# Mutating a minibinder against a bacterial GNAT family acetyltransferase

The target is a bacterial acetyltransferase (GNAT) family protein.

Target sequence: MLGEATRKMGCLVRPAMEHLDVYCAALSMGWSPDNLRPDAAQEELAEITKCPRTFLSRLEDLQGQGPPVILPDGSSVPRLPSLKRWIWANGFCGSIALRWQSDTDDLPPTCLGHVGYAVVPWRRREGLANAALKEMLPIAREVGLQRVDLAVDPDNTASIGVIKAAGGRYVKTFITPEQIGGHTDALYRIDL

Starting binder sequence: MTREQREAEAEAERLAAELIQAGREGENEARPRELMFELMRLRERMVELWGAEEANRILNRFFD

All structures and binding outcomes described here are computed predictions rather than measurements.

## Step 1: A10->E and E29->P

Binder A10, in helix 1, has no lasting target contact, while E29, in helix 2, hydrogen-bonds to target W88 and the G91 backbone and lies against W88, N90 and G91. The mutant is expected to be a much weaker binder, so the starting design remains the running best.

Neither new residue holds a contact, and binder G26 loses its backbone hydrogen bond to target N90. Proline is the likelier cause, since it lacks glutamate's hydrogen-bonding side chain.

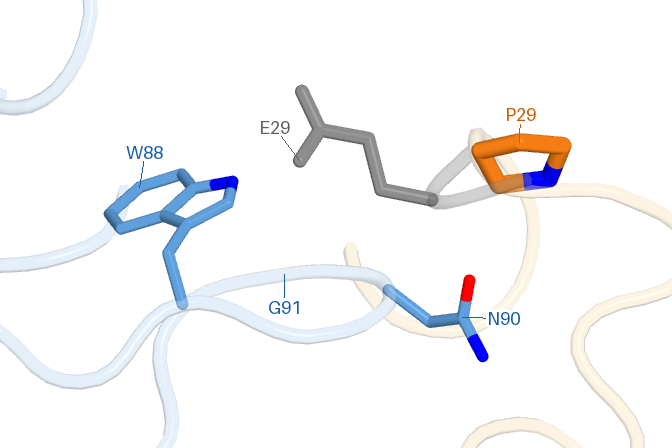
Binder E29->P beside target W88, N90 and G91, with the old side chain gray, the new one orange and target residues blue. Dashes in these pictures mark polar contacts in a single prediction; a bond that most other predictions lack is treated as absent in the text.

## Step 2: L19->K and E27->Q

Binder L19, in helix 1, rests against target W122, and loop residue E27 grazes target N90. Much weaker binding is expected, and both mutations are dropped.

The binder can no longer be placed reliably, so there are no contacts to interpret. Putting a charge where leucine met an aromatic ring is one plausible cause.

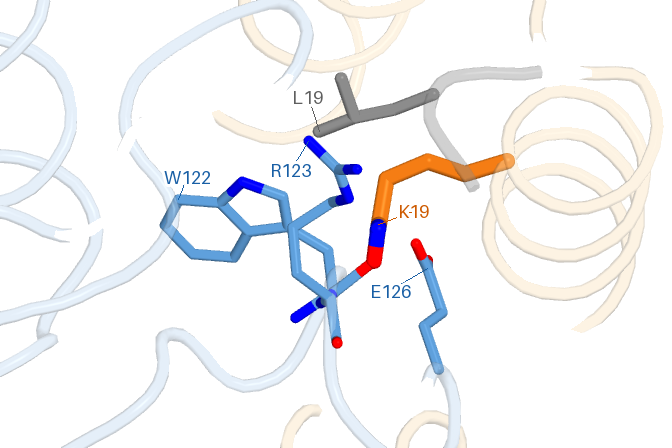
Binder L19->K with target W122, R123 and E126.

## Step 3: I20->V and M40->A

Binder I20, in helix 1, touches target W122, while M40, in helix 2, lies across target A25, S28 and M29. This design is expected to be a stronger binder and becomes the running best.

V20 still meets W122, A40 reaches only S28, and binder M36 and F63 gain contact with target M29. Trimming the methionine may let its neighbours settle closer, though either mutation could be responsible.

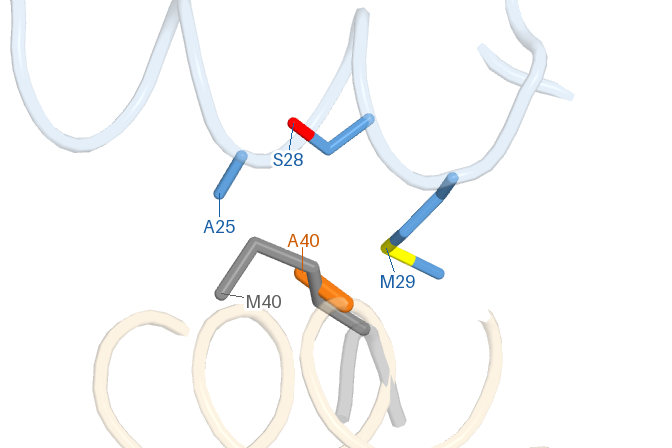
Binder M40->A with target A25, S28 and M29.

## Step 4: F37->N

In binder helix 2, F37 leans on target D21 and A25. Asparagine here is expected to make a much weaker binder, so F37 stays.

N37 only brushes A25. A small polar amide probably cannot cover this target helix as the broad ring does.

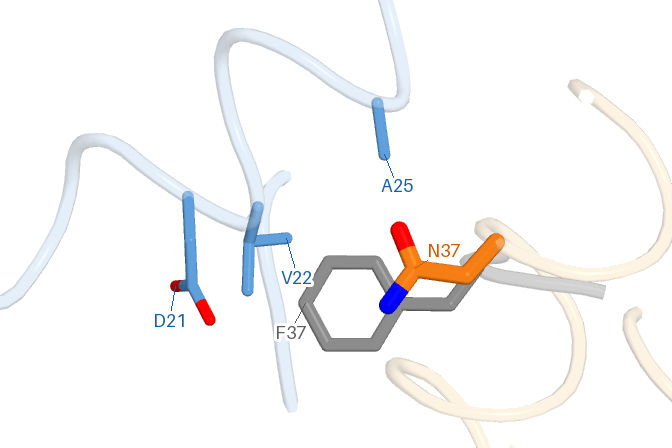
Binder F37->N with target D21, V22 and A25.

## Step 5: R33->L and R43->L

Both arginines sit in binder helix 2. R33 forms a salt bridge with target D21 and touches V22, while R43 hydrogen-bonds to the target S28 backbone and contacts M29 and G30. The expectation is a much weaker binder, and the pair is discarded.

L33 still touches V22 and L43 touches M29, but the salt bridge and hydrogen bond are gone. Either polar loss could account for the decline.

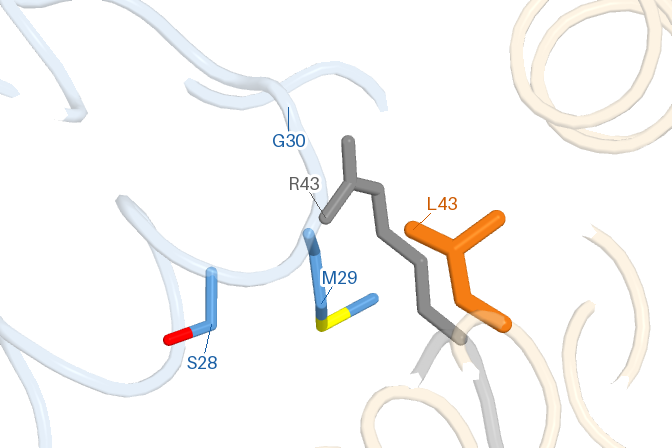
Binder R43->L with target S28, M29 and G30.

## Step 6: V20->L and M36->L

Binder V20 contacts target W122, and M36, in helix 2, nestles among target V22, A25, A26, M29 and W122. Predicted binding is about the same, and the running best is unchanged.

L20 keeps W122, while L36 retains only A25 and W122. Binder A40 and R43 gain interactions with target M29, and binder R24 loses some with target R124 and E126. Both positions stay hydrophobic, and the gains may offset the losses.

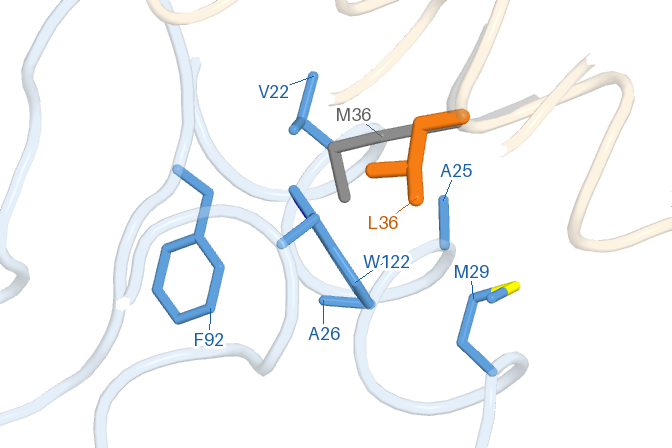
Binder M36->L with target V22, A25, A26, M29, F92 and W122.

## Step 7: E29->R and R33->K

Binder E29 hydrogen-bonds to target W88 and G91, and binder R33 pairs with target D21. Together the mutations are expected to give a much weaker binder, and neither is kept.

K33 preserves the salt bridge, but R29 merely skims target N90. Binder G23 and R24 also lose hydrogen bonds to target R123 and R124. This points toward position 29, where arginine's side chain cannot accept hydrogen bonds as glutamate's does.

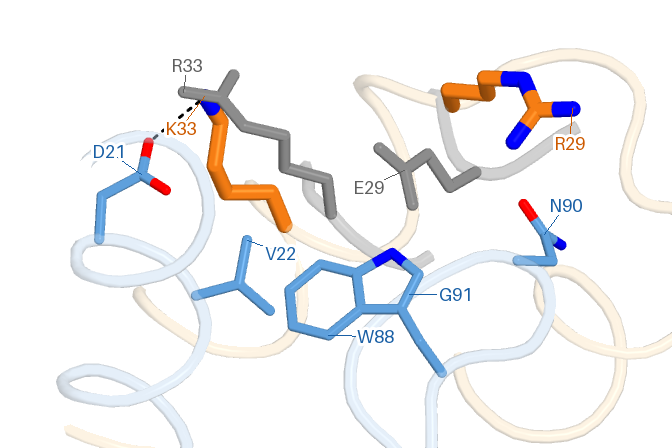
Binder E29->R and R33->K with target D21, V22, W88, N90 and G91.

## Step 8: P32->V

Binder P32, in helix 2, has only marginal contact with target N90. With valine, the design is expected to be a stronger binder and takes over as the running best.

V32 hardly touches N90 either, but the backbones of binder A22, N28 and E29 now hydrogen-bond to it. The bonds from binder G26 to N90 and from binder E29 to target G91 disappear. Removing the rigid proline may let the nearby loop fit better around N90.

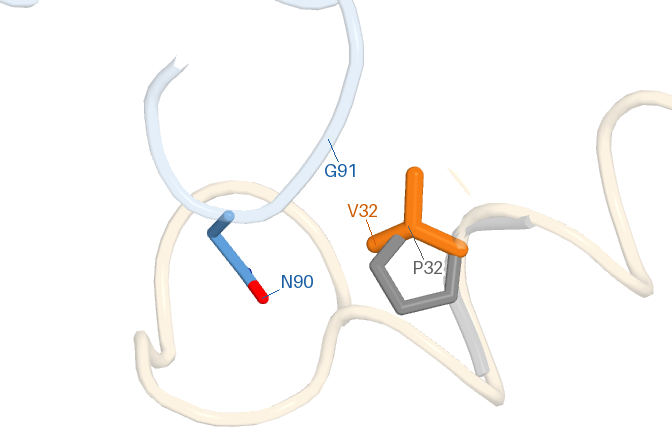
Binder P32->V with target N90 and G91.

## Step 9: E27->Q and E29->L

Binder E27 grazes target N90, while the binder's E29 side chain hydrogen-bonds to target W88 and lies along W88, N90 and G91. A much weaker binder is expected, so both glutamates stay.

Q27 still grazes N90, and L29 keeps only a backbone hydrogen bond to it. As with proline and arginine, the likely problem is the missing carboxylate beside W88.

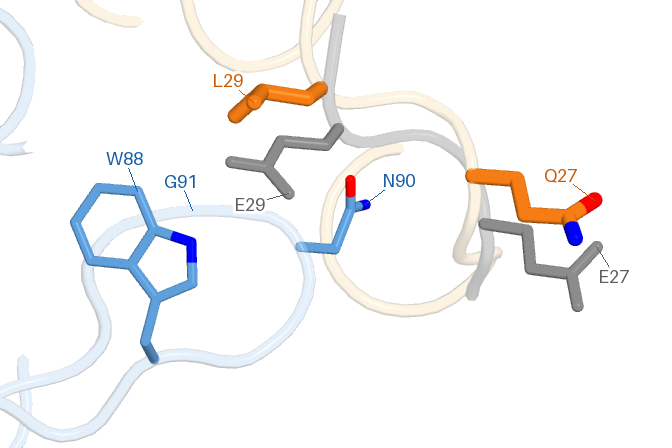
Binder E29->L and E27->Q with target W88, N90 and G91.

## Step 10: L19->M and R24->A

Binder L19 touches target W122. R24, also in binder helix 1, hydrogen-bonds to the target R124 backbone and forms a salt bridge with E126, though it sits near the like-charged R125. The mutant is expected to bind much more weakly and is set aside.

M19 still meets W122, whereas A24 has no stable contact. Binder M36 and R43 also lose touch with target M29 and G30, respectively. Stripping position 24 of its polar side chain may be costly, but M19 could contribute.

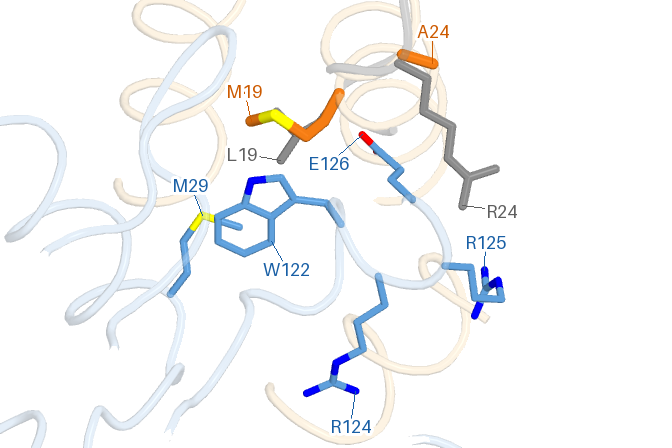
Binder R24->A and L19->M with target M29, W122, R124, R125 and E126.

## Step 11: F37->L

Binder F37 now covers target D21, V22 and A25. Leucine is expected to yield a weaker binder and is not adopted.

L37 scarcely reaches D21 and A25, and binder M36 and R43 again slip from target M29 and G30. Taken with the asparagine result, this suggests that the ring's size and shape matter as well as its hydrophobicity.

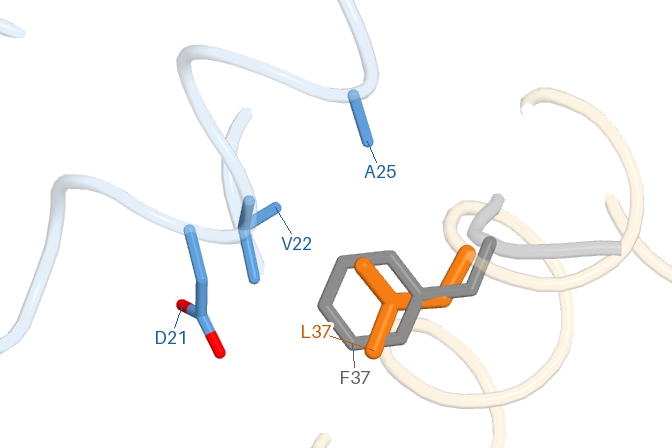
Binder F37->L with target D21, V22 and A25.

## Step 12: R24->Q and F63->M

Binder R24 engages target R124 and E126, while F63, in binder helix 3, contacts target M29, P121 and W122. The design is expected to bind about equally well, leaving the running best in place.

Q24 only brushes E126, M63 keeps M29 and W122, and binder G23 loses its hydrogen bond to target R123. The salt bridge thus seems dispensable, and the contacts do not clearly explain why this pair fares better than that of step 10.

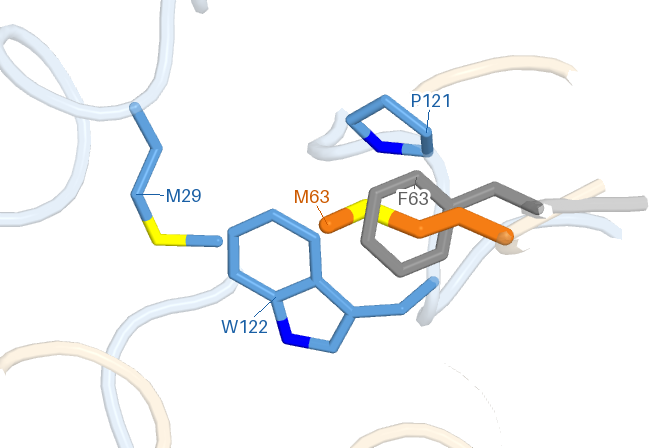
Binder F63->M with target M29, P121 and W122.

## Step 13: N60->W

Binder N60, in helix 3, just reaches target P121. Essentially no change in binding is expected, and the mutation is not carried forward.

W60 spreads over target G30, W31 and P121. The added contact may be too peripheral to help.

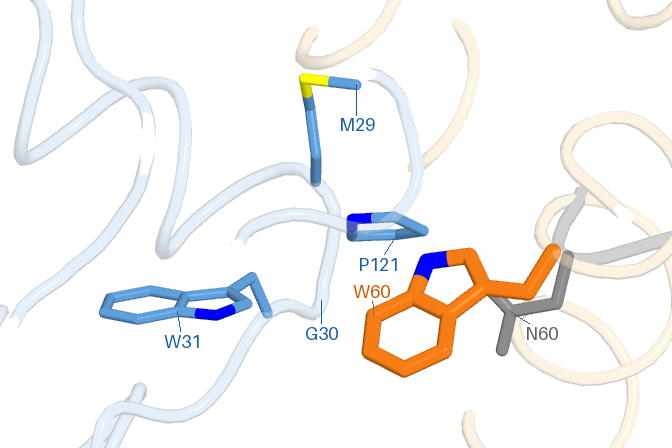
Binder N60->W with target M29, G30, W31 and P121.

## Step 14: M36->E

Binder M36 sits amid target V22, A25, A26, M29 and W122. The glutamate variant is expected to be a much weaker binder and is dropped.

E36 hydrogen-bonds to W122 but gives up the packing. This nonpolar patch, which tolerates leucine, probably cannot repay the cost of pulling a charge out of water.

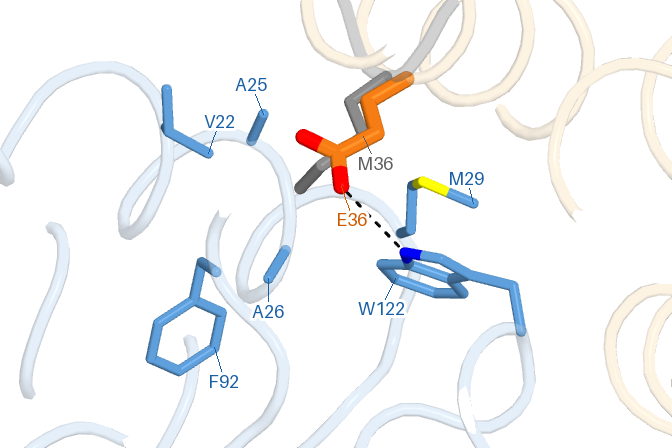
Binder M36->E with target V22, A25, A26, M29, F92 and W122.

## Step 15: G23->W and D64->W

Binder G23, in helix 1, makes backbone hydrogen bonds to target N90 and R123, and the binder's terminal D64 grazes target R125. Predicted binding is much weaker, so the running best stands.

No reliable binding pose emerges. Tryptophan may not fit where glycine allows a close approach, although its effect cannot be separated from that of W64.

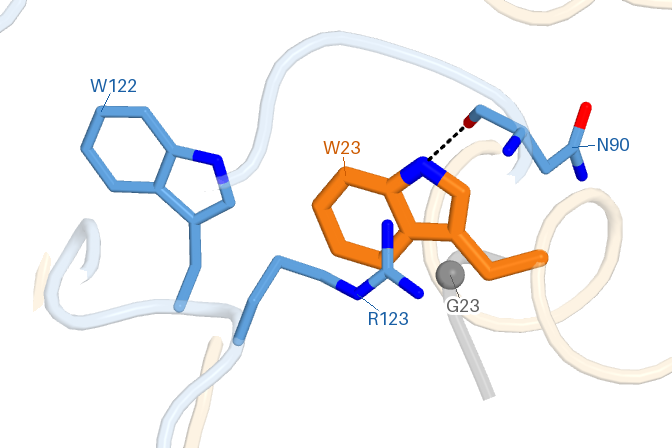
Binder G23->W with target N90, W122 and R123.

## Step 16: L39->F

Binder L39, in helix 2, rests on target M29. The mutant is expected to be a weaker binder, and leucine stays.

F39 also rests on M29, so the contacts do not explain the decline. The ring may simply fit less comfortably.

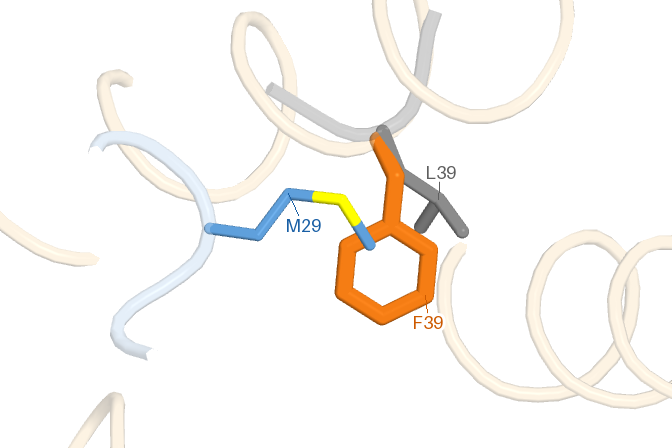
Binder L39->F with target M29.

## Step 17: R43->F and N56->Q

Binder R43 hydrogen-bonds to the target S28 backbone and contacts M29 and G30, which N56, in binder helix 3, only skims. A stronger binder is expected, and this becomes the running best.

F43 lies against S28 and M29, and Q56 hydrogen-bonds to the M29 backbone. Binder A40 gains contact with M29, while binder M36 loses target A25 and M29. Aromatic packing and glutamine's longer reach may both help, but neither is tested alone.

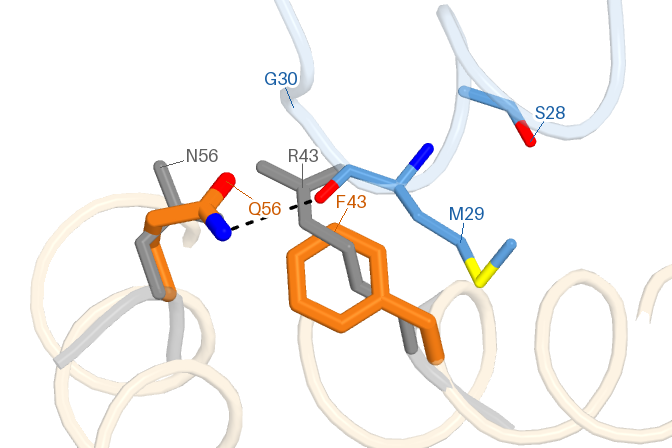
Binder R43->F and N56->Q with target S28, M29 and G30.

## What the target wants from a binder

The best design overall comes from step 17 and carries I20->V, P32->V, M40->A, R43->F and N56->Q. It is expected to be a much stronger binder than the start, with a confidently predicted interface.

Final binder sequence: MTREQREAEAEAERLAAELVQAGREGENEARVRELMFELARLFERMVELWGAEEAQRILNRFFD

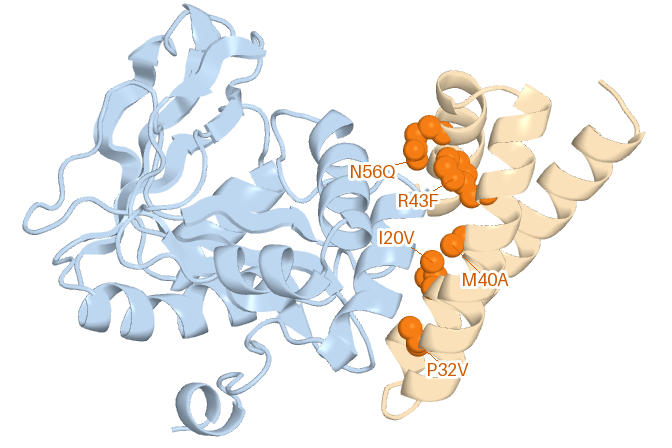
The final complex, with the target pale blue, the binder pale orange and side chains that differ from the start as orange spheres.

The predictions favor a hydrophobic binder face over target W122 and the helix spanning target D21 to M29. On the binder, that means nonpolar side chains at 19, 20, 36 and 63, phenylalanine at 37 and leucine at 39. Alanine at 40 is favored together with V20, as is phenylalanine at 43 together with Q56.

Around this face, they favor binder glutamate at 29 against target W88, and probably a positive residue at 33 opposite target D21. Binder G23 and V32 appear to help the backbone hydrogen-bond to target N90, while position 24 accepts arginine or, alongside M63, glutamine.

The predictions argue against negative charge at binder position 36, a smaller residue at 37 and a ring at 39. From paired mutations, they also caution against replacing E29, charge at 19, bulk at 23 and alanine at 24. Extra contact alone, as with binder W60, brings no predicted gain.